# Reshaping a nanobody against a mycobacterial VbhA domain protein

The target was an antitoxin VbhA domain-containing protein from Mycobacterium, and the sequence used may be just one domain of it. The site was largely helical, with flanking loops, and mixed exposed hydrophobic side chains with charged ones.

Target sequence: MDSELTAMWAYVDARSRRLSLADRLAVRNAIASSVLEGSRPDAVSIDLLVEFACGAITIEQYRARVLADVRPRREINEHSRPN

Starting nanobody: QLQLVESGGGLVQAGGSLRLSCTASGRTVAMGWFRQGPGKEREFVALIYISGGSTYYADSVKGRFTISRDNAKNTLYLQMNSLKSEDTAVYYCAAGGPRGPGGRRHTYWGKGTRVTVSS

Predicted complex (target, then binder):
């Protein structure tokens, strides 16, 4: 349990090391807030946050990538079903 | 609604120490301290998970600040040593508490306690 959280923070630290002070603070604030809300950000989520914080992607690209990461791929088995 | 009450702020000389406290009125899954200095955005300081007791610190406070919790008193502490002028801020207790309406867990915030570090 604690080992997963330790690994997550180690990853955050590694990915944010080269960011400006302001961007590093923004990333750490966002991760800390997610943790307080009961979330466990994974590596993909952390990578996206870092890319957004440093300006490598726009807010629209970030939102689109986050939504794609949460939603499963659509496939033929996604038929309309009775409620 | 989760209630958080901070105390322990005050005026202290650089190099000095203070201990902040925060008492929670109910169950929490994690608690932490944030601070907001004059003209700055609020920033993460330290966090503790209630289960397991793992702690995490902002780089600017590592080695100087210690977060801890007394489970029996439902009280979070921040021991601040070797204080610097840049530590001057309002310190906010924050917690992930019970799920609110709609089943979502929200961050709850205290009103803050002011720490002023004079040179």
């Amino acid at each position: 349990m604690d080992s997963e959280l330790t690994a997550m923070w180690a990853y955050v630290d590694a990915r944010s090391r080269r960011l400006s002070l302001a961007d590093r603070l923004a990333v750490r604030n966002a991760i800390a807030s997610s943790v307080l809300e009961g979330s466990r950000p994974d590596a993909v989520s952390i990578d996206l946050l870092v890319e957004f914080a440093c300006g490598a992607i726009t807010i629209e690209q970030y939102r689109a990538r986050v939504l794609a990461d949460v939603r499963p791929r659509r496939e033929i088995n996604e038929h309309s079903r009775p409620n | 609604q989760l209630q958080l009450v901070e105390s322990g702020g005050g005026l202290v000389q650089a190099g000095g120490s203070l201990r902040l406290s925060c008492t929670a009125s109910g169950r929490t899954v994690a608690m932490g301290w944030f601070r907001q200095g004059p003209g700055k955005e609020r920033e993460f300081v330290a966090l503790i998970y209630i289960s397991g007791g793992s702690t995490y610190y902002a780089d600017s406070v590592k080695g100087r600040f210690t977060i801890s919790r007394d489970n029996a008193k439902n009280t979070l502490y921040l021991q601040m040593n070797s204080l610097k002028s840049e530590d001057t801020a309002v310190y906010y207790c924050a917690a992930g508490g019970p799920r609110g309406p709609g089943g979502r867990r929200h961050t709850y915030w205290g009103k803050g306690t002011r720490v002023t570090v004079s040179s």

All structures and binding outcomes here came from prediction, not measurement. Residues are numbered sequentially along each chain rather than by an antibody scheme, and belong to the nanobody unless assigned to the target.

In the starting model, Phe34, Leu47 and Thr107 gathered around target Leu36, while Arg42 and Phe44 made backbone hydrogen bonds to target Asn29. Tyr49, Ser54 and Tyr56, in and around CDR2, faced the target's N-terminal region, and Asp59 paired with target Arg24. Each variant was built on the best design so far, called the working design.

## Gly52→Ser/Arg105→Asn/Thr107→Val

With Gly52→Ser in CDR2 and Arg105→Asn/Thr107→Val in CDR3, the predicted interaction was reinforced. Ser52 hydrogen-bonded to target Asp2, which glycine had only grazed. Arg105 had simply rested against target Glu37, whereas Asn105 added hydrogen bonds to the backbone of target Leu36 and Glu37. Val107 packed against both.

The end of a helix often leaves backbone groups available, which may have suited asparagine, but no mutation could be credited alone. Although Tyr57 lost its backbone hydrogen bond to target Arg28, this became the working design.

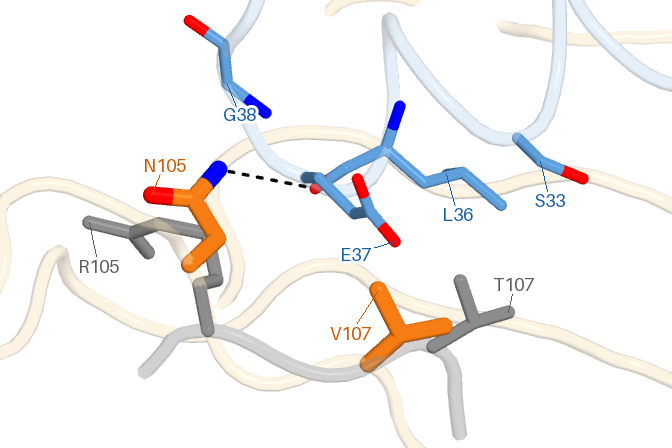
Arg105→Asn/Thr107→Val beside target Leu36 and Glu37, with old side chains gray, new ones orange and target residues blue. Only one of the repeated predictions is pictured each time, with dashes for its possible hydrogen bonds; the text goes by what most predictions agree on, which may be fewer bonds.

## Leu47→Ile/Ser54→Asn/Tyr56→Val

Leu47→Ile/Ser54→Asn/Tyr56→Val left predicted affinity far below that of the working design, and the variant could not be placed reliably. In the working design, Leu47, at the foot of CDR2, touched target Val35 and Leu36. Tyr56, on the strand leaving that loop, now lay against target Trp9 and hydrogen-bonded to target Asp13 and Arg28. Valine has neither the reach nor the hydroxyl for that job, though the other mutations may have contributed. None was kept.

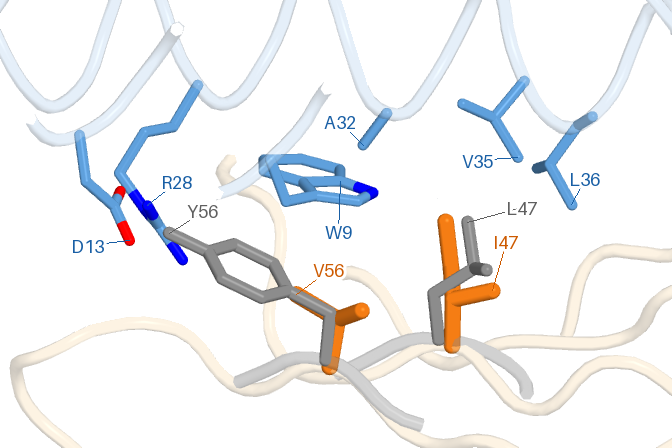
Tyr56→Val/Leu47→Ile with target Trp9, Asp13, Arg28, Val35 and Leu36.

## Ser54→Tyr

For Ser54→Tyr, computed affinity came out essentially flat. Serine had by now only brushed target Asp2, while the ring reached target Leu5, Thr6 and Trp9. There was evidently room for bulk, but the extra packing brought no clear benefit, and Ser54 stayed.

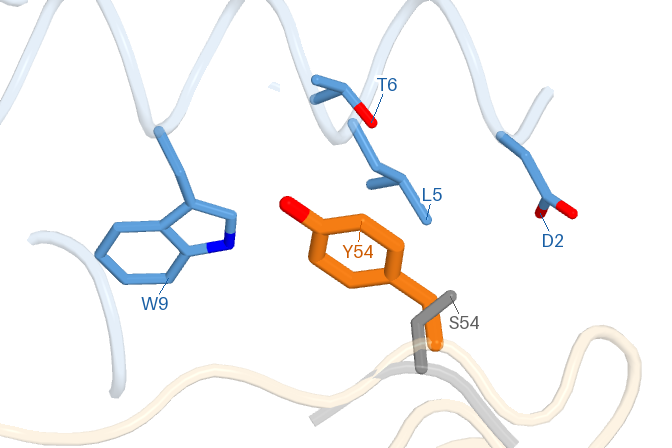
Ser54→Tyr near target Asp2, Leu5, Thr6 and Trp9.

## Ser54→Asn/Asn105→Lys

Owing to Ser54→Asn/Asn105→Lys, the modelled interaction was weakened. Asn54 gained hydrogen bonds to target Thr6 and the backbone of target Asp2. Lys105 still touched target Glu37 but gave up both backbone hydrogen bonds, and Asp59 lost a salt bridge to target Arg28. The losses probably outweighed the gains, and placing lysine beside glutamate produced no salt bridge. The pair was dropped.

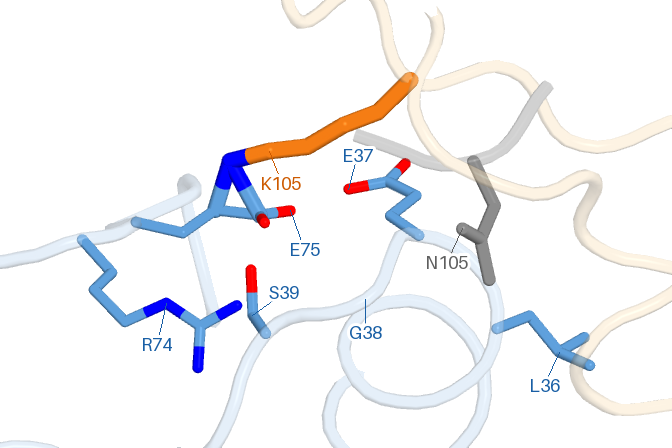
Asn105→Lys beside target Leu36, Glu37, Gly38 and Ser39.

## Ala30→His/Tyr56→Met

After Ala30→His/Tyr56→Met, expected affinity was lower than in the working design, which was retained. No dependable binding mode emerged. Methionine could not reproduce the tyrosine's hydrogen bonds to target Asp13 and Arg28. Histidine, at the end of CDR1, may also have fitted poorly beside target Leu36, which alanine had scarcely reached.

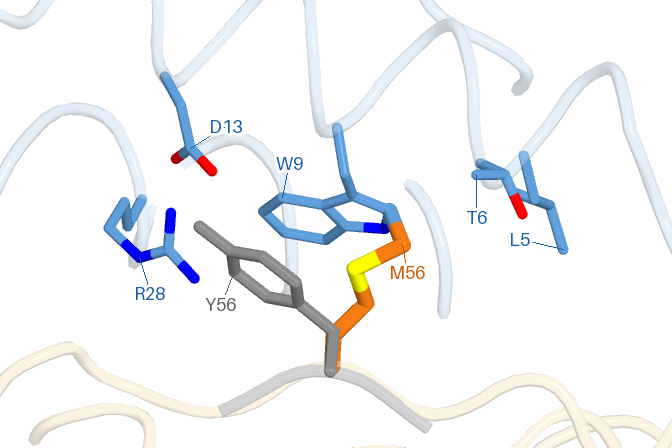
Tyr56→Met with target Trp9, Asp13 and Arg28.

## Met31→Tyr/Tyr56→Ile

Met31→Tyr/Tyr56→Ile sent predicted affinity sharply down, with no convincing complex, and was discarded. Isoleucine removed the ring that had met target Trp9, along with its hydroxyl. Met31 had made only marginal contact with target Leu36. That position usually points into the nanobody's core, so tyrosine may have disturbed the fold.

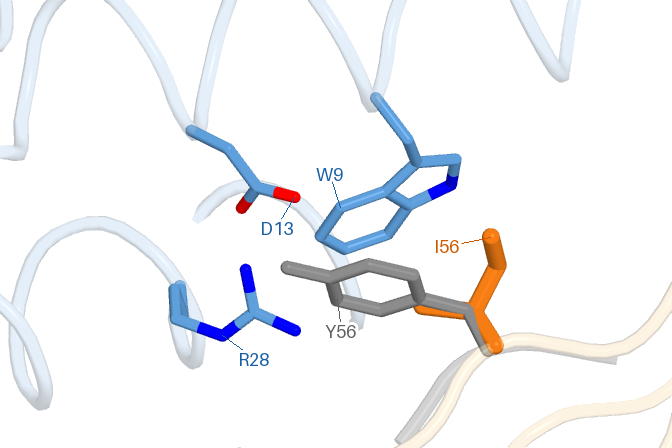
Tyr56→Ile facing target Trp9, Asp13 and Arg28.

## Leu47→Met/Tyr56→Phe/Asn105→Asp

With Leu47→Met/Tyr56→Phe/Asn105→Asp, the predicted interaction was severely undermined. The placement was too uncertain to read new contacts, but these conservative-looking mutations each altered an existing one. Methionine changed the shape offered to target Val35 and Leu36, phenylalanine lacked the hydrogen-bonding hydroxyl, and aspartate would have put negative charge beside target Glu37. Any could have mattered, and the working design stood.

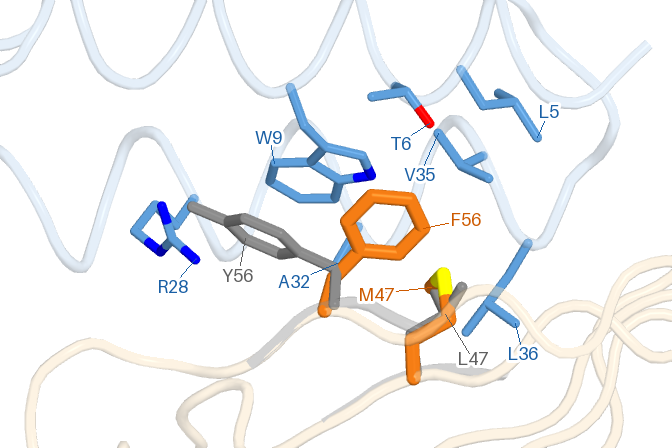
Tyr56→Phe/Leu47→Met with target Trp9, Arg28, Val35 and Leu36.

## Tyr49→Phe

Tyr49→Phe alone left computed affinity greatly diminished, without a trustworthy pose, and was rejected. Tyr49 had packed against target Leu5 and Val35, which phenylalanine should also have managed, so those contacts did not explain the result. Since only a hydroxyl was removed, a polar group seemed to matter here.

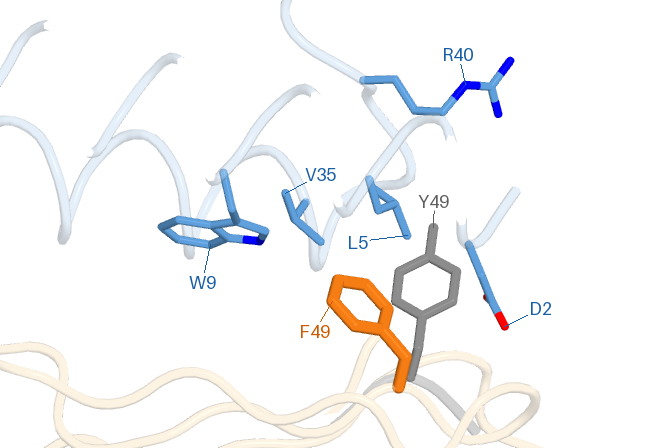
Tyr49→Phe among target Asp2, Leu5, Trp9, Val35 and Arg40.

## Leu47→Lys/Asn105→Ser/Val107→Leu

For Leu47→Lys/Asn105→Ser/Val107→Leu, the affinity prediction fell steeply, and the model found no settled arrangement. Lysine would have brought a charge against hydrophobic target Val35 and Leu36, a plausible penalty. Serine may also have been too short to reach the target backbone, and leucine too large for valine's place. All were set aside.

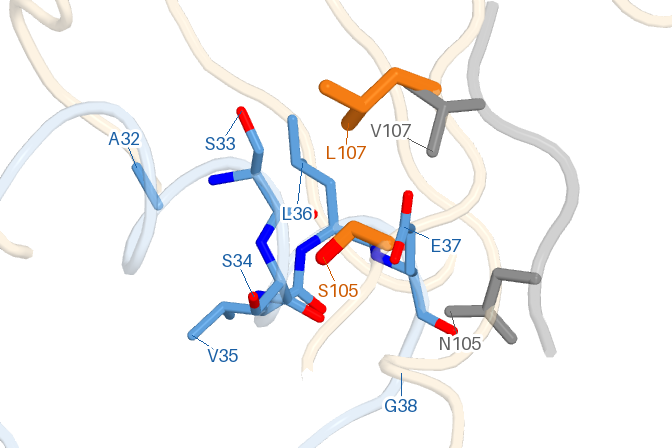
Asn105→Ser/Val107→Leu, laid onto the earlier design's pose, near target Val35, Leu36 and Glu37.

## Tyr56→Arg/Val107→His

Through Tyr56→Arg/Val107→His, the modelled interaction was badly weakened, leaving no reliable complex and nothing to carry forward. Arginine might have paired with target Asp13, but would also have approached the like charge of target Arg28. Histidine meanwhile replaced a compact hydrophobic contact on target Leu36 with a larger, polar ring.

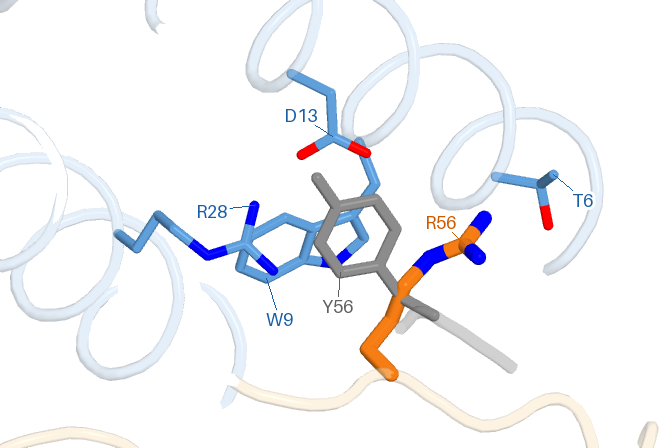
Tyr56→Arg near target Thr6, Trp9, Asp13 and Arg28.

## Tyr56→Phe/Asn105→Leu

Tyr56→Phe/Asn105→Leu reduced predicted affinity relative to the working design and was not adopted. Phe56 packed against target Leu5 and Trp9, but the hydrogen bonds to target Asp13 and Arg28 were gone. Leu105 kept the main-chain bond to target Glu37 and touched target Gly38, yet lost the bond to the backbone of target Leu36. Packing apparently could not replace the polar contacts at one or both positions.

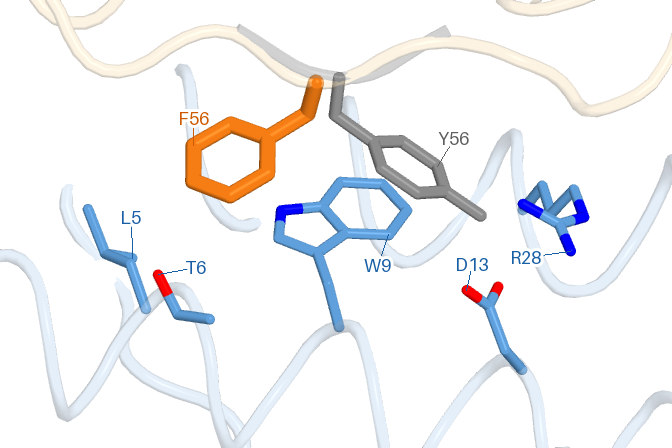
Tyr56→Phe with target Leu5, Trp9, Asp13 and Arg28.

## Leu47→Ile/Tyr49→Phe/Arg104→His

Leu47→Ile/Tyr49→Phe/Arg104→His took expected affinity far down, gave no credible pose, and was abandoned. Tyr49→Phe had done comparable damage alone and could have accounted for this. Little could therefore be inferred about isoleucine beside target Val35 and Leu36, or about replacing Arg104, which had only skimmed target Glu37 and Ser39.

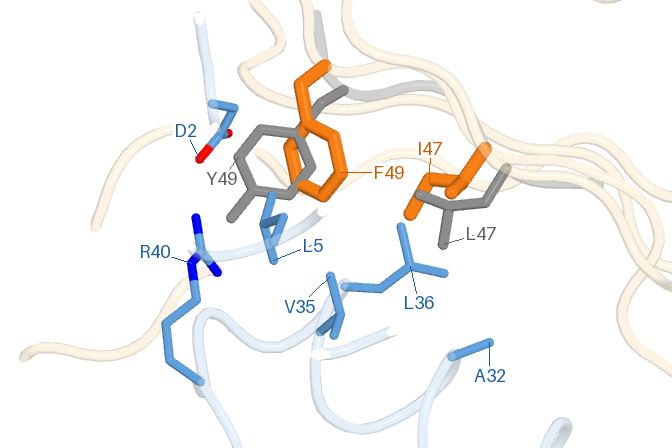
Tyr49→Phe/Leu47→Ile near target Leu5, Val35, Leu36 and Arg40.

## Gly96→Glu/Arg104→Trp/Val107→Tyr

With Gly96→Glu/Arg104→Trp/Val107→Tyr in CDR3, the computed interaction was heavily undermined. The nanobody had no well-defined position, and the working design was unchanged. Gly96 had lain just within reach of target Leu36 and Val107 directly against it, so crowding there was a reasonable suspicion. The added charge or the bulky tryptophan could also have hurt.

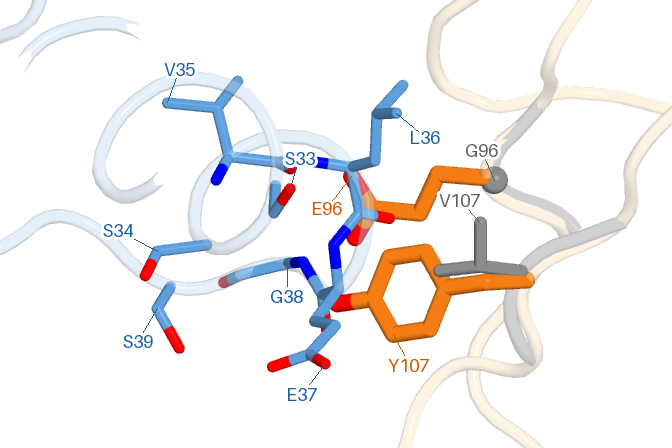
Val107→Tyr/Gly96→Glu, superimposed on the earlier design's pose, beside target Leu36, Glu37 and Ser39.

## Ala30→Val

Ala30→Val improved predicted affinity over the working design and was carried forward. Where alanine had hardly touched target Leu36, valine packed against both target Val35 and Leu36. Its two extra methyl groups probably filled a small hydrophobic gap, even though Leu47 lost its own contact with target Leu36.

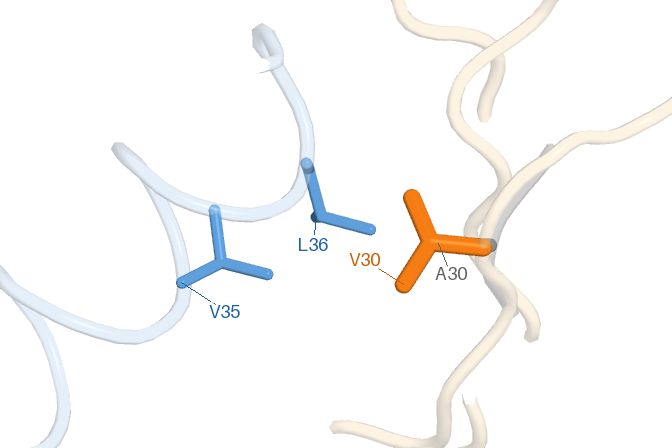
Ala30→Val beside target Val35 and Leu36.

## Gly96→Val

For Gly96→Val, modelled affinity dropped sharply, and no secure pose remained. Like Ala30, Gly96 had only grazed target Leu36, but a light contact need not mean spare room. Valine may have clashed, or CDR3 may have needed a backbone conformation that favors glycine. Gly96 was retained.

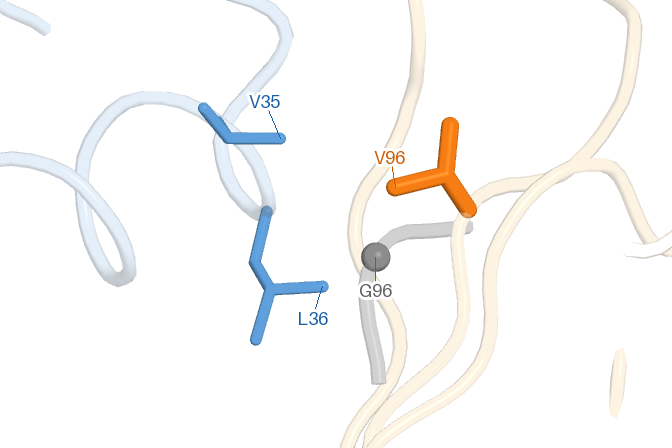
Gly96→Val next to target Val35 and Leu36.

## Tyr49→Asp/Ser54→Thr

As a result of Tyr49→Asp/Ser54→Thr, the predicted interaction was strengthened, and both entered the working design. Tyr49 had packed against target Leu5 and Val35 and, by this stage, hydrogen-bonded to target Trp9. Asp49 kept only the leucine contact but formed a salt bridge with target Arg40, despite the nearby negative charge of target Asp2. Together with the phenylalanine result, this suggested that polarity mattered more here than a ring.

Thr54 hydrogen-bonded to the backbone of target Asp2 and packed against target Leu5. Elsewhere, Leu47 regained target Leu36, and Ser52 added a main-chain hydrogen bond to target Met1. The two mutations' contributions could not be separated.

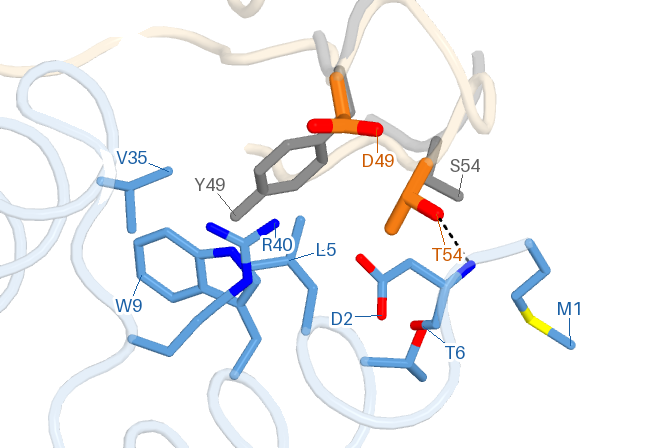
Tyr49→Asp/Ser54→Thr with target Met1, Asp2, Leu5, Trp9 and Arg40.

## Thr54→Ser/His106→Asp

Thr54→Ser/His106→Asp left computed affinity below that of the working design and was not kept. Ser54 made only glancing contacts, losing threonine's hydrogen bond and packing, and the bond from Ser52 to target Met1 disappeared. Threonine's methyl group may have helped seat the loop. Neither residue at position 106 touched the target consistently, although an indirect effect of the new charge remained possible.

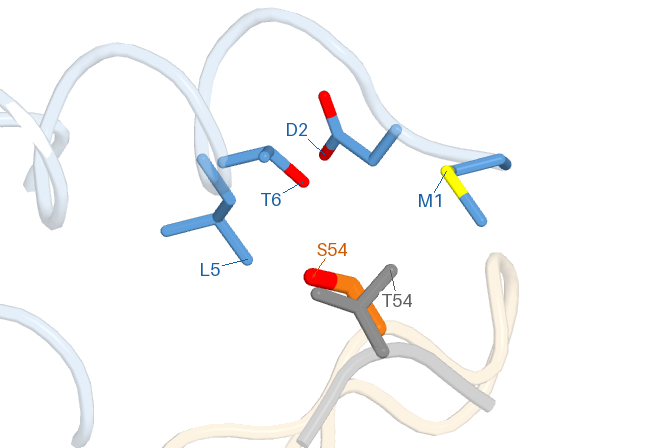
Thr54→Ser near target Met1, Asp2, Leu5 and Thr6.

## The final design

The best design carried Ala30→Val/Tyr49→Asp/Gly52→Ser/Ser54→Thr/Arg105→Asn/Thr107→Val. It was predicted to bind far better than the starting nanobody, with a confidently modelled interface.

Final sequence: QLQLVESGGGLVQAGGSLRLSCTASGRTVVMGWFRQGPGKEREFVALIDISSGTTYYADSVKGRFTISRDNAKNTLYLQMNSLKSEDTAVYYCAAGGPRGPGGRNHVYWGKGTRVTVSS

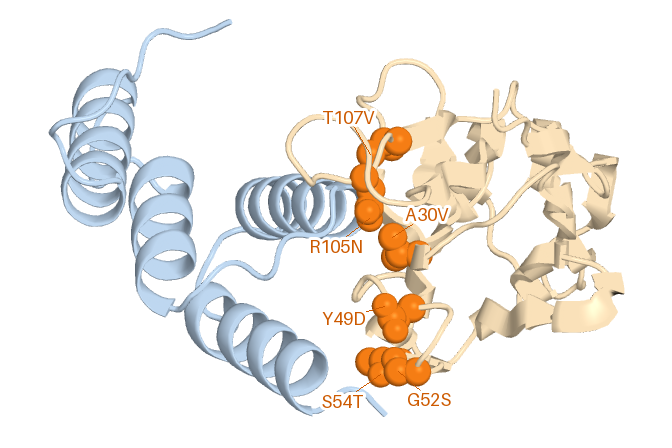
The whole final complex, with the target pale blue, the nanobody pale orange and side chains that differ from the start as orange spheres.

## What this target wants from a binder

The predictions favored a close-fitting hydrophobic surround for target Leu36 and its neighbors, supplied by Val30, Phe34, Phe44, Leu47, Ala94 and Val107. Modest growth helped at position 30, while position 96 did best as glycine.

Around that center, they favored specific polar partners. Tyr56 offered a ring to target Trp9 and hydrogen bonds to target Asp13 and Arg28. Every variant replacing it fared worse, though it was never changed alone. Asp49 met target Arg40, and Asp59 met target Arg24 and Arg28. Small polar residues, Ser52, Thr54 and Asn105, engaged the target backbone, while the nanobody's own backbone at positions 42 and 44 held target Asn29.

The clearest things to avoid were phenylalanine at 49 and valine at 96. Combined mutations also argued, less directly, against replacing Leu47, enlarging Val107, or giving up the hydrogen bonds of Tyr56 and Asn105.